Nanobody changes at a helix-and-loop surface of rhodanese

The nanobody covered a patch of a Pseudomonadota rhodanese where two helices lie beside a stretch of loop, mixing exposed hydrophobic side chains with arginines and glutamates. The structures and binding effects described here all came from computation, and none was measured.

Target sequence: MPEDAWAMTNAGKAVLVDVRTAEERKFVGHVSGSAHVSWMFGASMVRNPRFLRELEATVAKDSLILLICRSGRRSAAAVEFARQAGFAHIYNVIGGFEGDLDDLQQRGHRNGWRHAGLPWIQD

Starting nanobody: QVQLQESGGGLVQPGGSLRLSCAASGDVRSILEVGWYRQSPGKQRELVATINDRGITYHVYSVKGRFTISRENAKNAWYLQMNSLKPEDTGVYYCHAYTKSNRSSWGQGTQVTVSS

The two are predicted to dock like this:
Amino acid sequence: MPEDAWAMTNAGKAVLVDVRTAEERKFVGHVSGSAHVSWMFGASMVRNPRFLRELEATVAKDSLILLICRSGRRSAAAVEFARQAGFAHIYNVIGGFEGDLDDLQQRGHRNGWRHAGLPWIQD
Amino acid sequence: QVQLQESGGGLVQPGGSLRLSCAASGDVRSILEVGWYRQSPGKQRELVATINDRGITYHVYSVKGRFTISRENAKNAWYLQMNSLKPEDTGVYYCHAYTKSNRSSWGQGTQVTVSS
Repeated sequence: MPEDAWAMTNAGKAVLVDVRTAEERKFVGHVSGSAHVSWMFGASMVRNPRFLRELEATVAKDSLILLICRSGRRSAAAVEFARQAGFAHIYNVIGGFEGDLDDLQQRGHRNGWRHAGLPWIQD
Repeated sequence: QVQLQESGGGLVQPGGSLRLSCAASGDVRSILEVGWYRQSPGKQRELVATINDRGITYHVYSVKGRFTISRENAKNAWYLQMNSLKPEDTGVYYCHAYTKSNRSSWGQGTQVTVSS
């Protein structure tokens, strides 16, 4: 849950890693102070083959790590992938940054970091 | 540069199996990751599965348990074993390699058609 992720990150107990594209982070907004390791690249939707190496360079494998994406799908995949590489304490932020689509195809009305009123910034 | 050639596509009935092959030539030592992507008519190309230079694999949820990506290092070849095929698996399947120089190489694609 985003609220739990914020509490742990703000207390210094966890490292929050944004796995969205650089464009999403810049133009949609992001959690200030979060690390960034893209799961997939932008419009091409090609998987980032350096994901594990970049994650290893950013956080220790034994750290408590929280991955966040748009709505939780990419970050759930990234968690599963990273666990195969020995990241034992890695978890998905359910609902992601923007949250799930509602009945009007809008995000932010059901769940997500922004829906929870948690701190974030935008360019 | 890396060149990729796919093979093994075809027409198959639902529940059937196919094995796709991807042969690489050129600067194959530079490959960090190989993936299979597919494109159905009128849709964007989507990821199916990847295998990196450590042998760690990823399969998208819709194919997990049915498809298996693998690598044969001695032949510079990668495979996608596709079991329990469904009509929604129909599309052109592309082999993709990403290199140390941050470049993508794509094959020409191989058609997979799953229908009665």

Numbering runs sequentially along each chain, without an antibody scheme. Every change was in the binder, and each candidate was built on and compared with the baseline, the best design up to then. Changes were carried forward only where I say so.

1. The first candidate combined Glu33Ile in CDR1 with Arg54Trp and Thr57Met in CDR2. Glu33 had formed a salt bridge with target Arg47 and packed against Pro49, Arg54 had paired with target Glu56 while lying near Arg53, and the Thr57 backbone had hydrogen-bonded to target Gln84. Together, the changes greatly weakened predicted binding. No reliable pose emerged. Trading two charged residues for hydrophobic ones may have hurt, but no single change could be blamed.

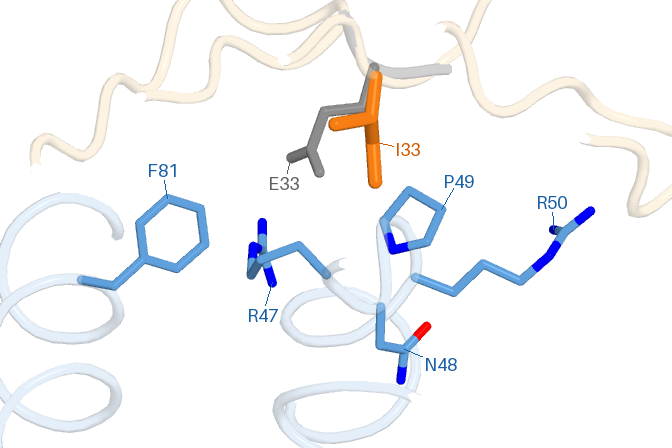
Glu33Ile is overlaid on the earlier pose near target Arg47 and Pro49, with the old side chain gray, the new one orange and target residues blue. The close-ups each come from a single predicted structure, whose polar contacts are dashed; the discussion ignores those that don't recur across predictions.

2. Lys100Gln changed a CDR3 residue whose backbone hydrogen-bonded to target Arg50. The variant showed essentially unchanged binding in the model. Glutamine kept the same bond, which suggested that the main chain mattered more here than the lysine's charge.

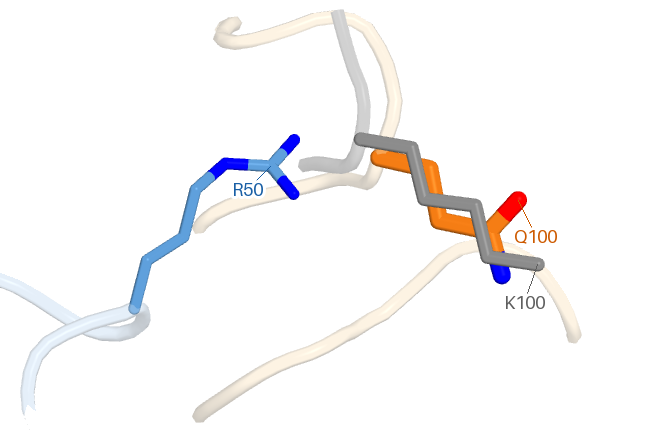
Lys100Gln is shown beside target Arg50.

3. Next came Glu33Asp, Asn52Asp and Ile56Phe. Glu33 had contacted target Arg47 and Pro49. In CDR2, Asn52 had only grazed target Leu52 and Phe81, while Ile56 had rested on Phe81, Gln84 and Ala85. The way I see it, the trio was a predicted gain for binding, and it became the baseline. Asp33 and Asp52 kept their predecessors' contacts, Phe56 additionally reached target Leu52, and binder Thr50 gained a hydrogen bond to target Arg47. Fuller coverage of the hydrophobic patch by the ring was a plausible cause, though the three changes were never separated.

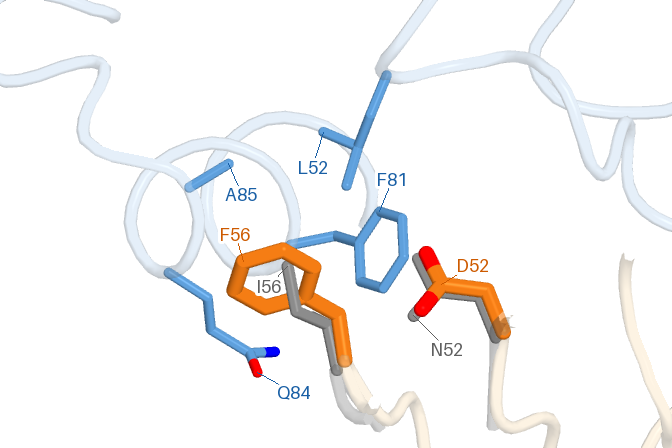
Ile56Phe and Asn52Asp are shown with target Leu52, Phe81, Gln84 and Ala85.

4. This candidate carried Thr50Ala, Phe56Trp and Tyr98Phe. Thr50 in CDR2 had hydrogen-bonded to target Arg47, Phe56 had covered the patch around target Phe81, and Tyr98 in CDR3 had packed against target Phe41 and Pro49. Compared with the baseline, it showed a large loss of predicted affinity. There was no trustworthy pose to inspect. Removing the threonine hydroxyl or crowding the patch with tryptophan could each have contributed.

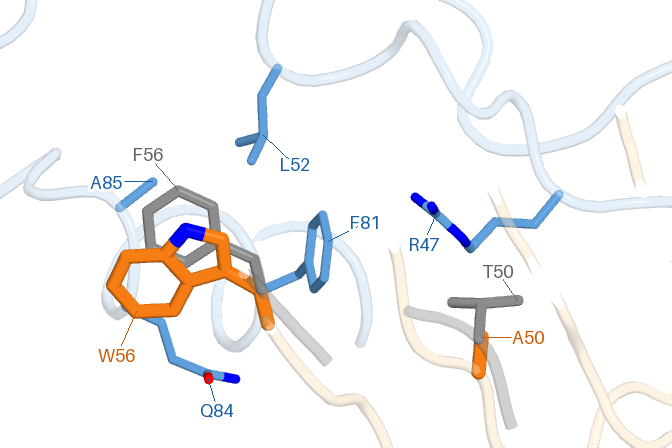
Phe56Trp and Thr50Ala are shown with target Arg47, Leu52, Phe81, Gln84 and Ala85.

5. Thr57Ser removed a methyl group from the CDR2 residue whose backbone bonded to target Gln84. The change had no appreciable effect on predicted binding. Serine preserved that hydrogen bond, so the methyl apparently added little.

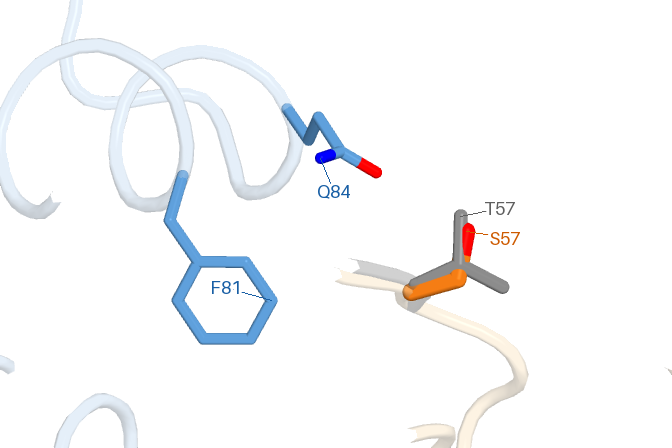
Thr57Ser is shown near target Phe81 and Gln84.

6. Leu32Asp put an acid in CDR1, where leucine had packed against target Arg50. The variant showed poorer modelled binding, even though Asp32 formed a salt bridge with that arginine. An arginine also offers a hydrocarbon stem, and covering it was probably worth more than a charge pair competing with water.

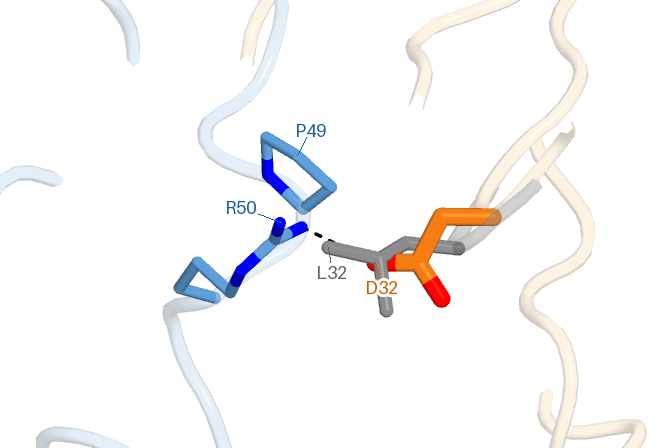
Leu32Asp is shown with target Pro49 and Arg50.

7. Tyr58Ser replaced the CDR2 ring that lay against target Trp39, Ala77 and Phe81. As I read the prediction, this was a major loss for binding. The complex could not be modelled with confidence. Serine kept a hydroxyl but was presumably far too small to bridge those hydrophobic residues.

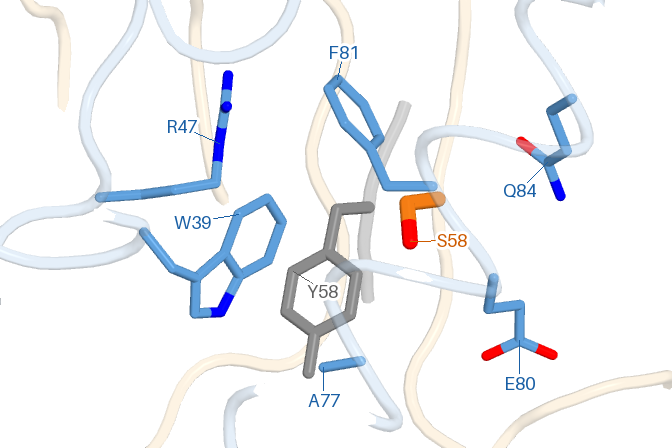
Tyr58Ser is shown with target Trp39, Ala77, Phe81 and their neighbors.

8. Tyr98Trp enlarged the CDR3 ring that sat on target Phe41 and Pro49. Relative to the baseline, this binder showed a loss of computed affinity. Trp98 kept both contacts and added target Val46, but the binder's framework Leu47 lost its packing against target Arg47. The bulkier ring may have nudged the neighboring interface out of place.

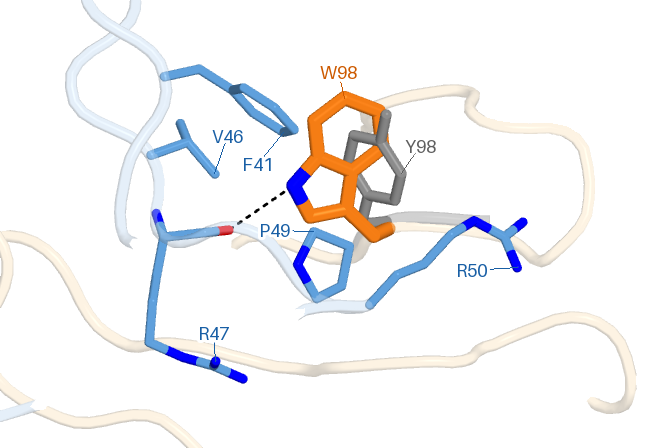
Tyr98Trp is shown with target Phe41, Val46, Arg47, Pro49 and Arg50.

9. Leu32Phe swapped the leucine lying on target Arg50 for an aromatic residue. This weakened predicted binding. Phe32 touched more of the target, reaching Pro49, Arg50 and Arg53, so the contacts alone did not explain the result. A large, rigid ring may simply have fitted less comfortably.

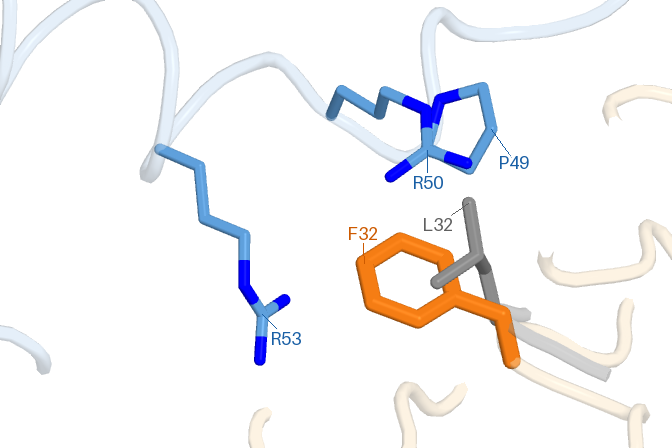
Leu32Phe is shown with target Pro49, Arg50 and Arg53.

10. Asp33Gly removed the CDR1 side chain that formed a salt bridge with target Arg47 and packed on Pro49. The variant showed better predicted binding and became the baseline. Gly33 only brushed Pro49, and binder Thr50 lost its hydrogen bond to Arg47, though it still packed there. Lost contacts could hardly explain a gain. My guess is that glycine relieved crowding or spared the cost of partly burying a charge.

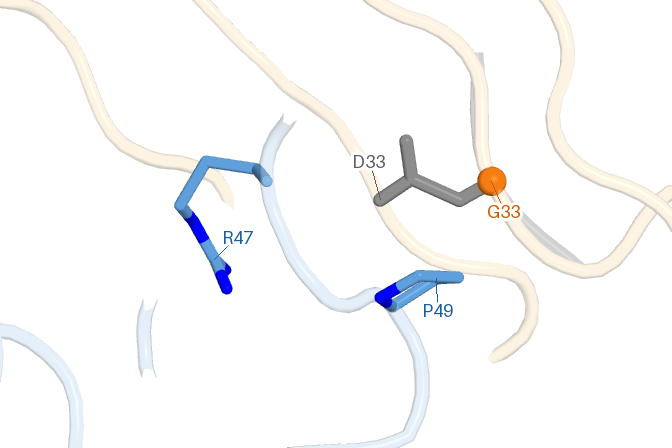
Asp33Gly is shown with target Arg47 and Pro49.

11. Arg54Asp reversed a charge in CDR2. Arg54 had formed a salt bridge with target Glu56 and packed against Arg53, despite their like charges. To my eye, the change was a loss for modelled binding. Asp54 made no lasting target contact, although binder Thr50 regained its bond to target Arg47. Aspartate was probably too short to make use of Arg53 and had the wrong charge for Glu56.

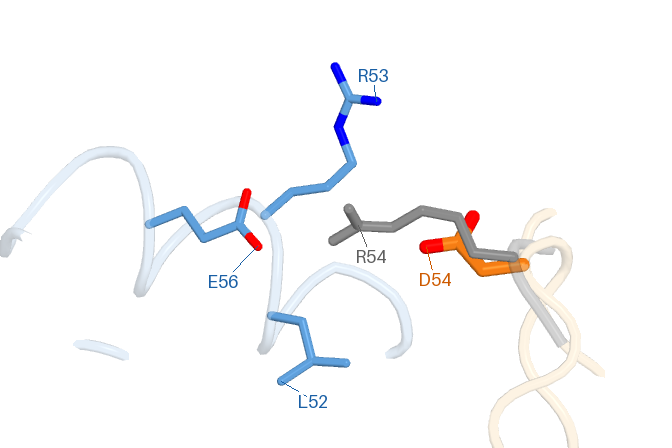
Arg54Asp is shown near target Leu52, Arg53 and Glu56.

12. Gly33Asn put a neutral polar side chain where glycine had skimmed target Pro49. Compared with the baseline, the binder showed a large drop in predicted affinity. Yet Asn33 packed on Pro49, and binder Thr50 again hydrogen-bonded to target Arg47. I inferred that a side chain was costly here, and that asparagine lacked the salt bridge with which the acids had partly offset that cost.

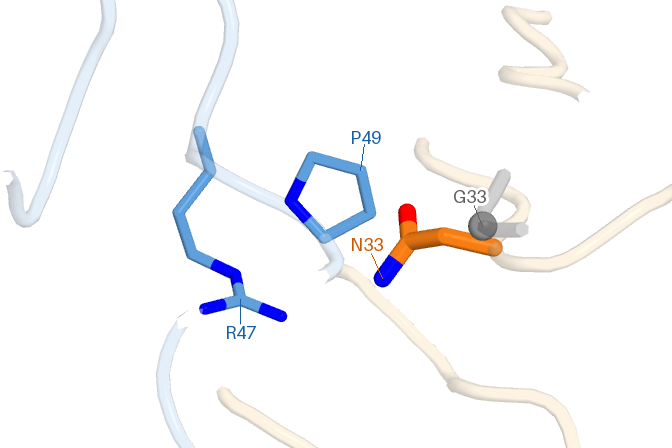
Gly33Asn is shown with target Arg47 and Pro49.

13. Leu32Ile moved the branch point of a side chain that, in this baseline, packed on target Pro49 and Arg50. It had no real effect on computed binding. Ile32 kept both contacts, consistent with a site that suited a medium-sized, branched hydrocarbon.

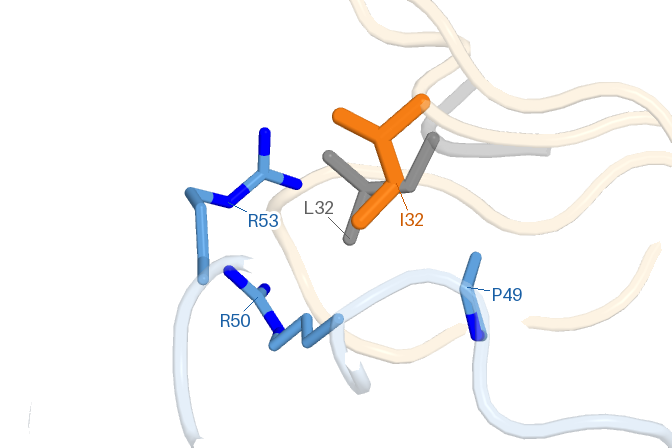
Leu32Ile is shown with target Pro49, Arg50 and Arg53.

14. Tyr58Thr put a small, branched residue in place of the ring contacting target Trp39, Ala77 and Phe81. The variant showed much poorer predicted binding. As with serine, no dependable pose was found, and an extra methyl seemed to be no substitute for a broad aromatic face.

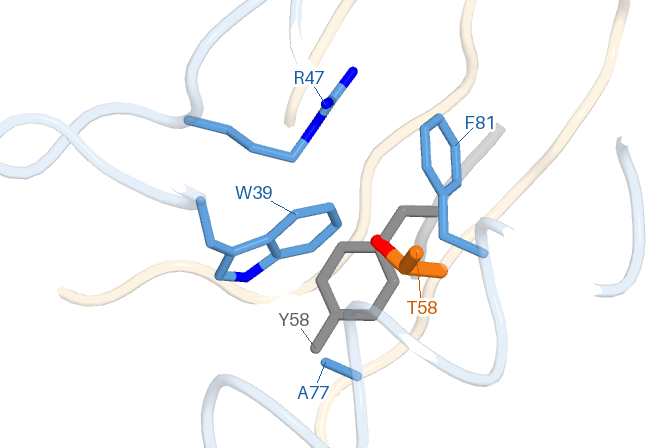
Tyr58Thr is shown with target Trp39, Arg47, Ala77 and Phe81.

15. Thr50Ala, this time alone, trimmed the CDR2 residue packed against target Arg47. The way I see it, this was a predicted loss for binding. Ala50 hardly reached the arginine. Since this baseline already lacked the Thr50 hydrogen bond, lost packing was the likelier cause.

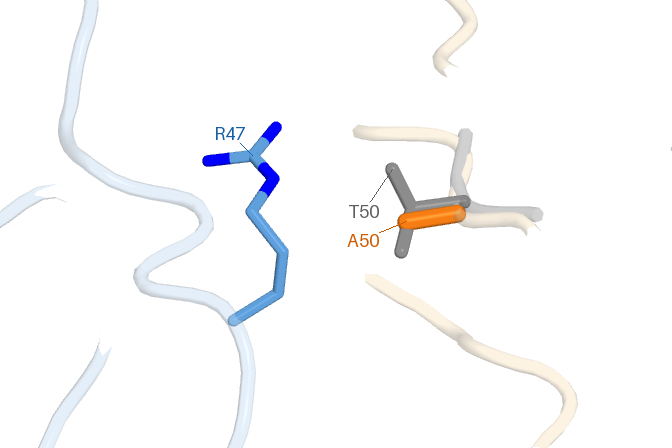
Thr50Ala is shown beside target Arg47.

16. Tyr98Phe, also alone, took the hydroxyl off the ring lying on target Phe41 and Pro49. Against the baseline, the binder showed virtually no change in expected affinity. Phe98 kept both contacts and also touched target Val46, so the hydroxyl looked dispensable. Tryptophan had reached Val46 too, which suggested that this contact earned little in itself.

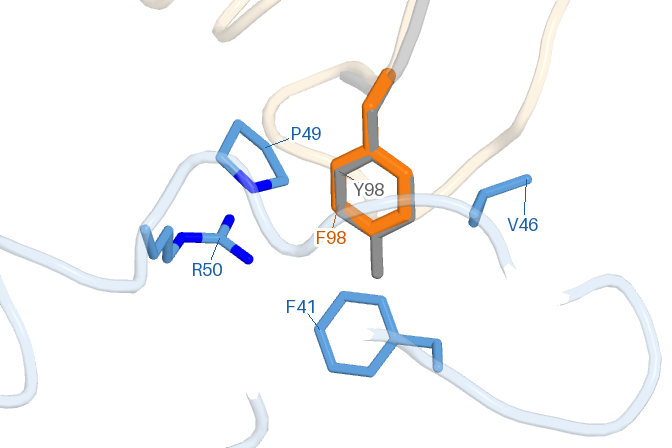
Tyr98Phe is shown with target Phe41, Val46, Pro49 and Arg50.

17. Leu32Glu, Gly33Glu and Tyr98Phe came together. Leu32 had packed on target Pro49 and Arg50, Gly33 had grazed Pro49, and Tyr98 had covered Phe41 and Pro49. The combination sharply weakened predicted binding. Glu32 formed a salt bridge with target Arg50, Glu33 formed one with Arg47 while packing on Pro49, and Phe98 kept the tyrosine's contacts. Because Tyr98Phe alone had been neutral, I suspected the glutamates, which sacrificed the leucine's packing and refilled the space at position 33.

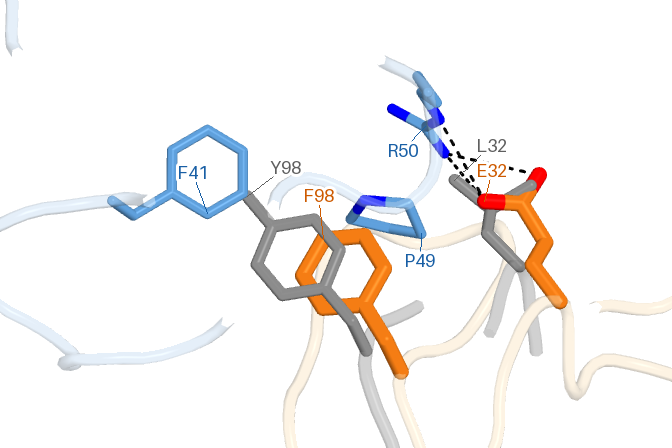
Tyr98Phe and Leu32Glu are shown with target Phe41, Pro49 and Arg50.

18. This candidate combined Leu32Met, Phe56Met and Tyr58His. On the target, Leu32 had touched Pro49 and Arg50, Phe56 had touched Leu52, Phe81, Gln84 and Ala85, and Tyr58 had touched Trp39, Ala77 and Phe81. The variant showed far poorer modelled binding. Met32 lost Arg50, Met56 lost Leu52, and binder Thr57 lost its backbone bond to Gln84, while His58 kept the tyrosine's partners. Packing seemed to have thinned in several places, with no way to apportion the damage.

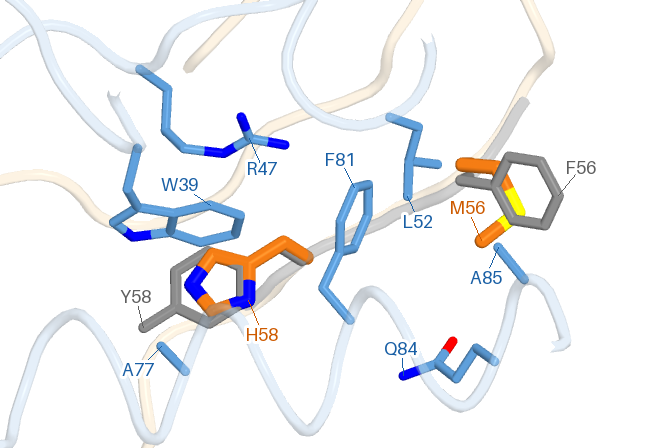
Phe56Met and Tyr58His are shown with target Trp39, Leu52, Ala77, Phe81, Gln84 and Ala85.

19. Thr50Glu, Asp53Glu and Tyr58Phe all fell in CDR2. Thr50 had packed on target Arg47, Asp53 had formed a salt bridge with target Arg53, and Tyr58 had lain on Trp39, Ala77 and Phe81. On my reading, the set was a heavy predicted loss for binding. It gave no credible pose. The longer acids may not have fitted, and the result could not show whether the tyrosine hydroxyl mattered.

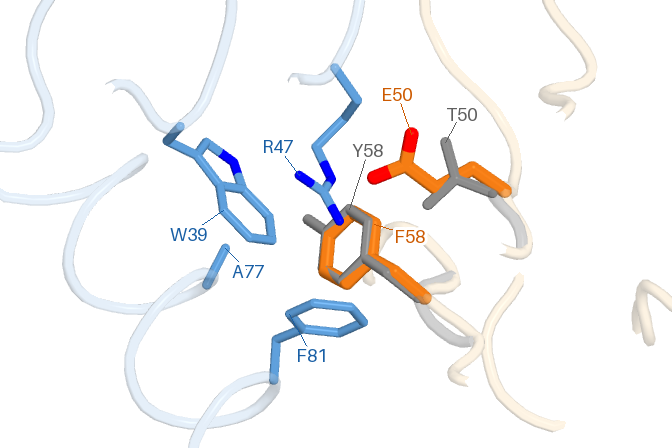
Tyr58Phe and Thr50Glu are overlaid on the earlier pose with target Trp39, Arg47, Ala77 and Phe81.

The best design overall was candidate 10, which differed from the start by Glu33Gly, Asn52Asp and Ile56Phe. Its predicted binding was far better than the starting nanobody's, with moderate confidence in the modelled interface.

Final nanobody: QVQLQESGGGLVQPGGSLRLSCAASGDVRSILGVGWYRQSPGKQRELVATIDDRGFTYHVYSVKGRFTISRENAKNAWYLQMNSLKPEDTGVYYCHAYTKSNRSSWGQGTQVTVSS

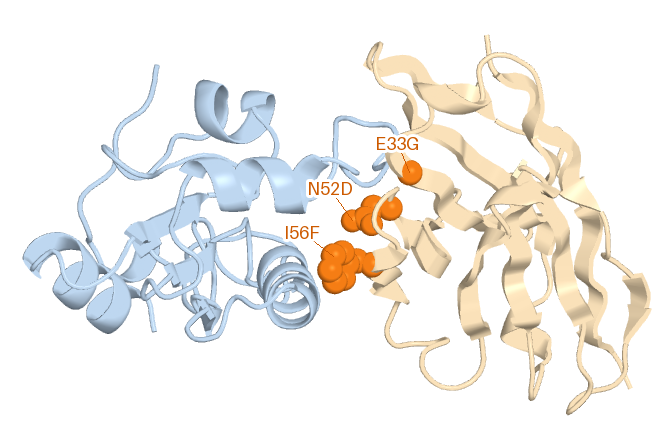
The final complex is shown with the target pale blue, the binder pale orange and the side chains that differ from the start as orange spheres.

For this target, the predictions favored well-fitted hydrophobic packing. They wanted the binder's Tyr58 against target Trp39, Ala77 and Phe81, and they supported Phe56 across target Leu52, Phe81, Gln84 and Ala85, although that change was never isolated. Binder position 98 took tyrosine or phenylalanine over target Phe41 and Pro49, position 32 took leucine or isoleucine against target Pro49 and Arg50, and position 33 did best as glycine. Binder Thr50 was worth keeping against target Arg47, as was binder Arg54 beside target Glu56. Positions 57 and 100 bonded through their backbones and tolerated the modest swaps tried.

The final model also retained salt bridges from binder Asp53 to target Arg53 and from binder Lys64 to target Glu80. Binder Tyr37, His96 and Trp106 packed around target Val46, and binder Leu47 against target Met40. None of these was tested alone.

The predictions argued against small residues at binder position 58, alanine at 50, tryptophan at 98, phenylalanine at 32 and asparagine at 33. Nor did they reward acids at 32, 33 or 54, however inviting the target's nearby arginines looked.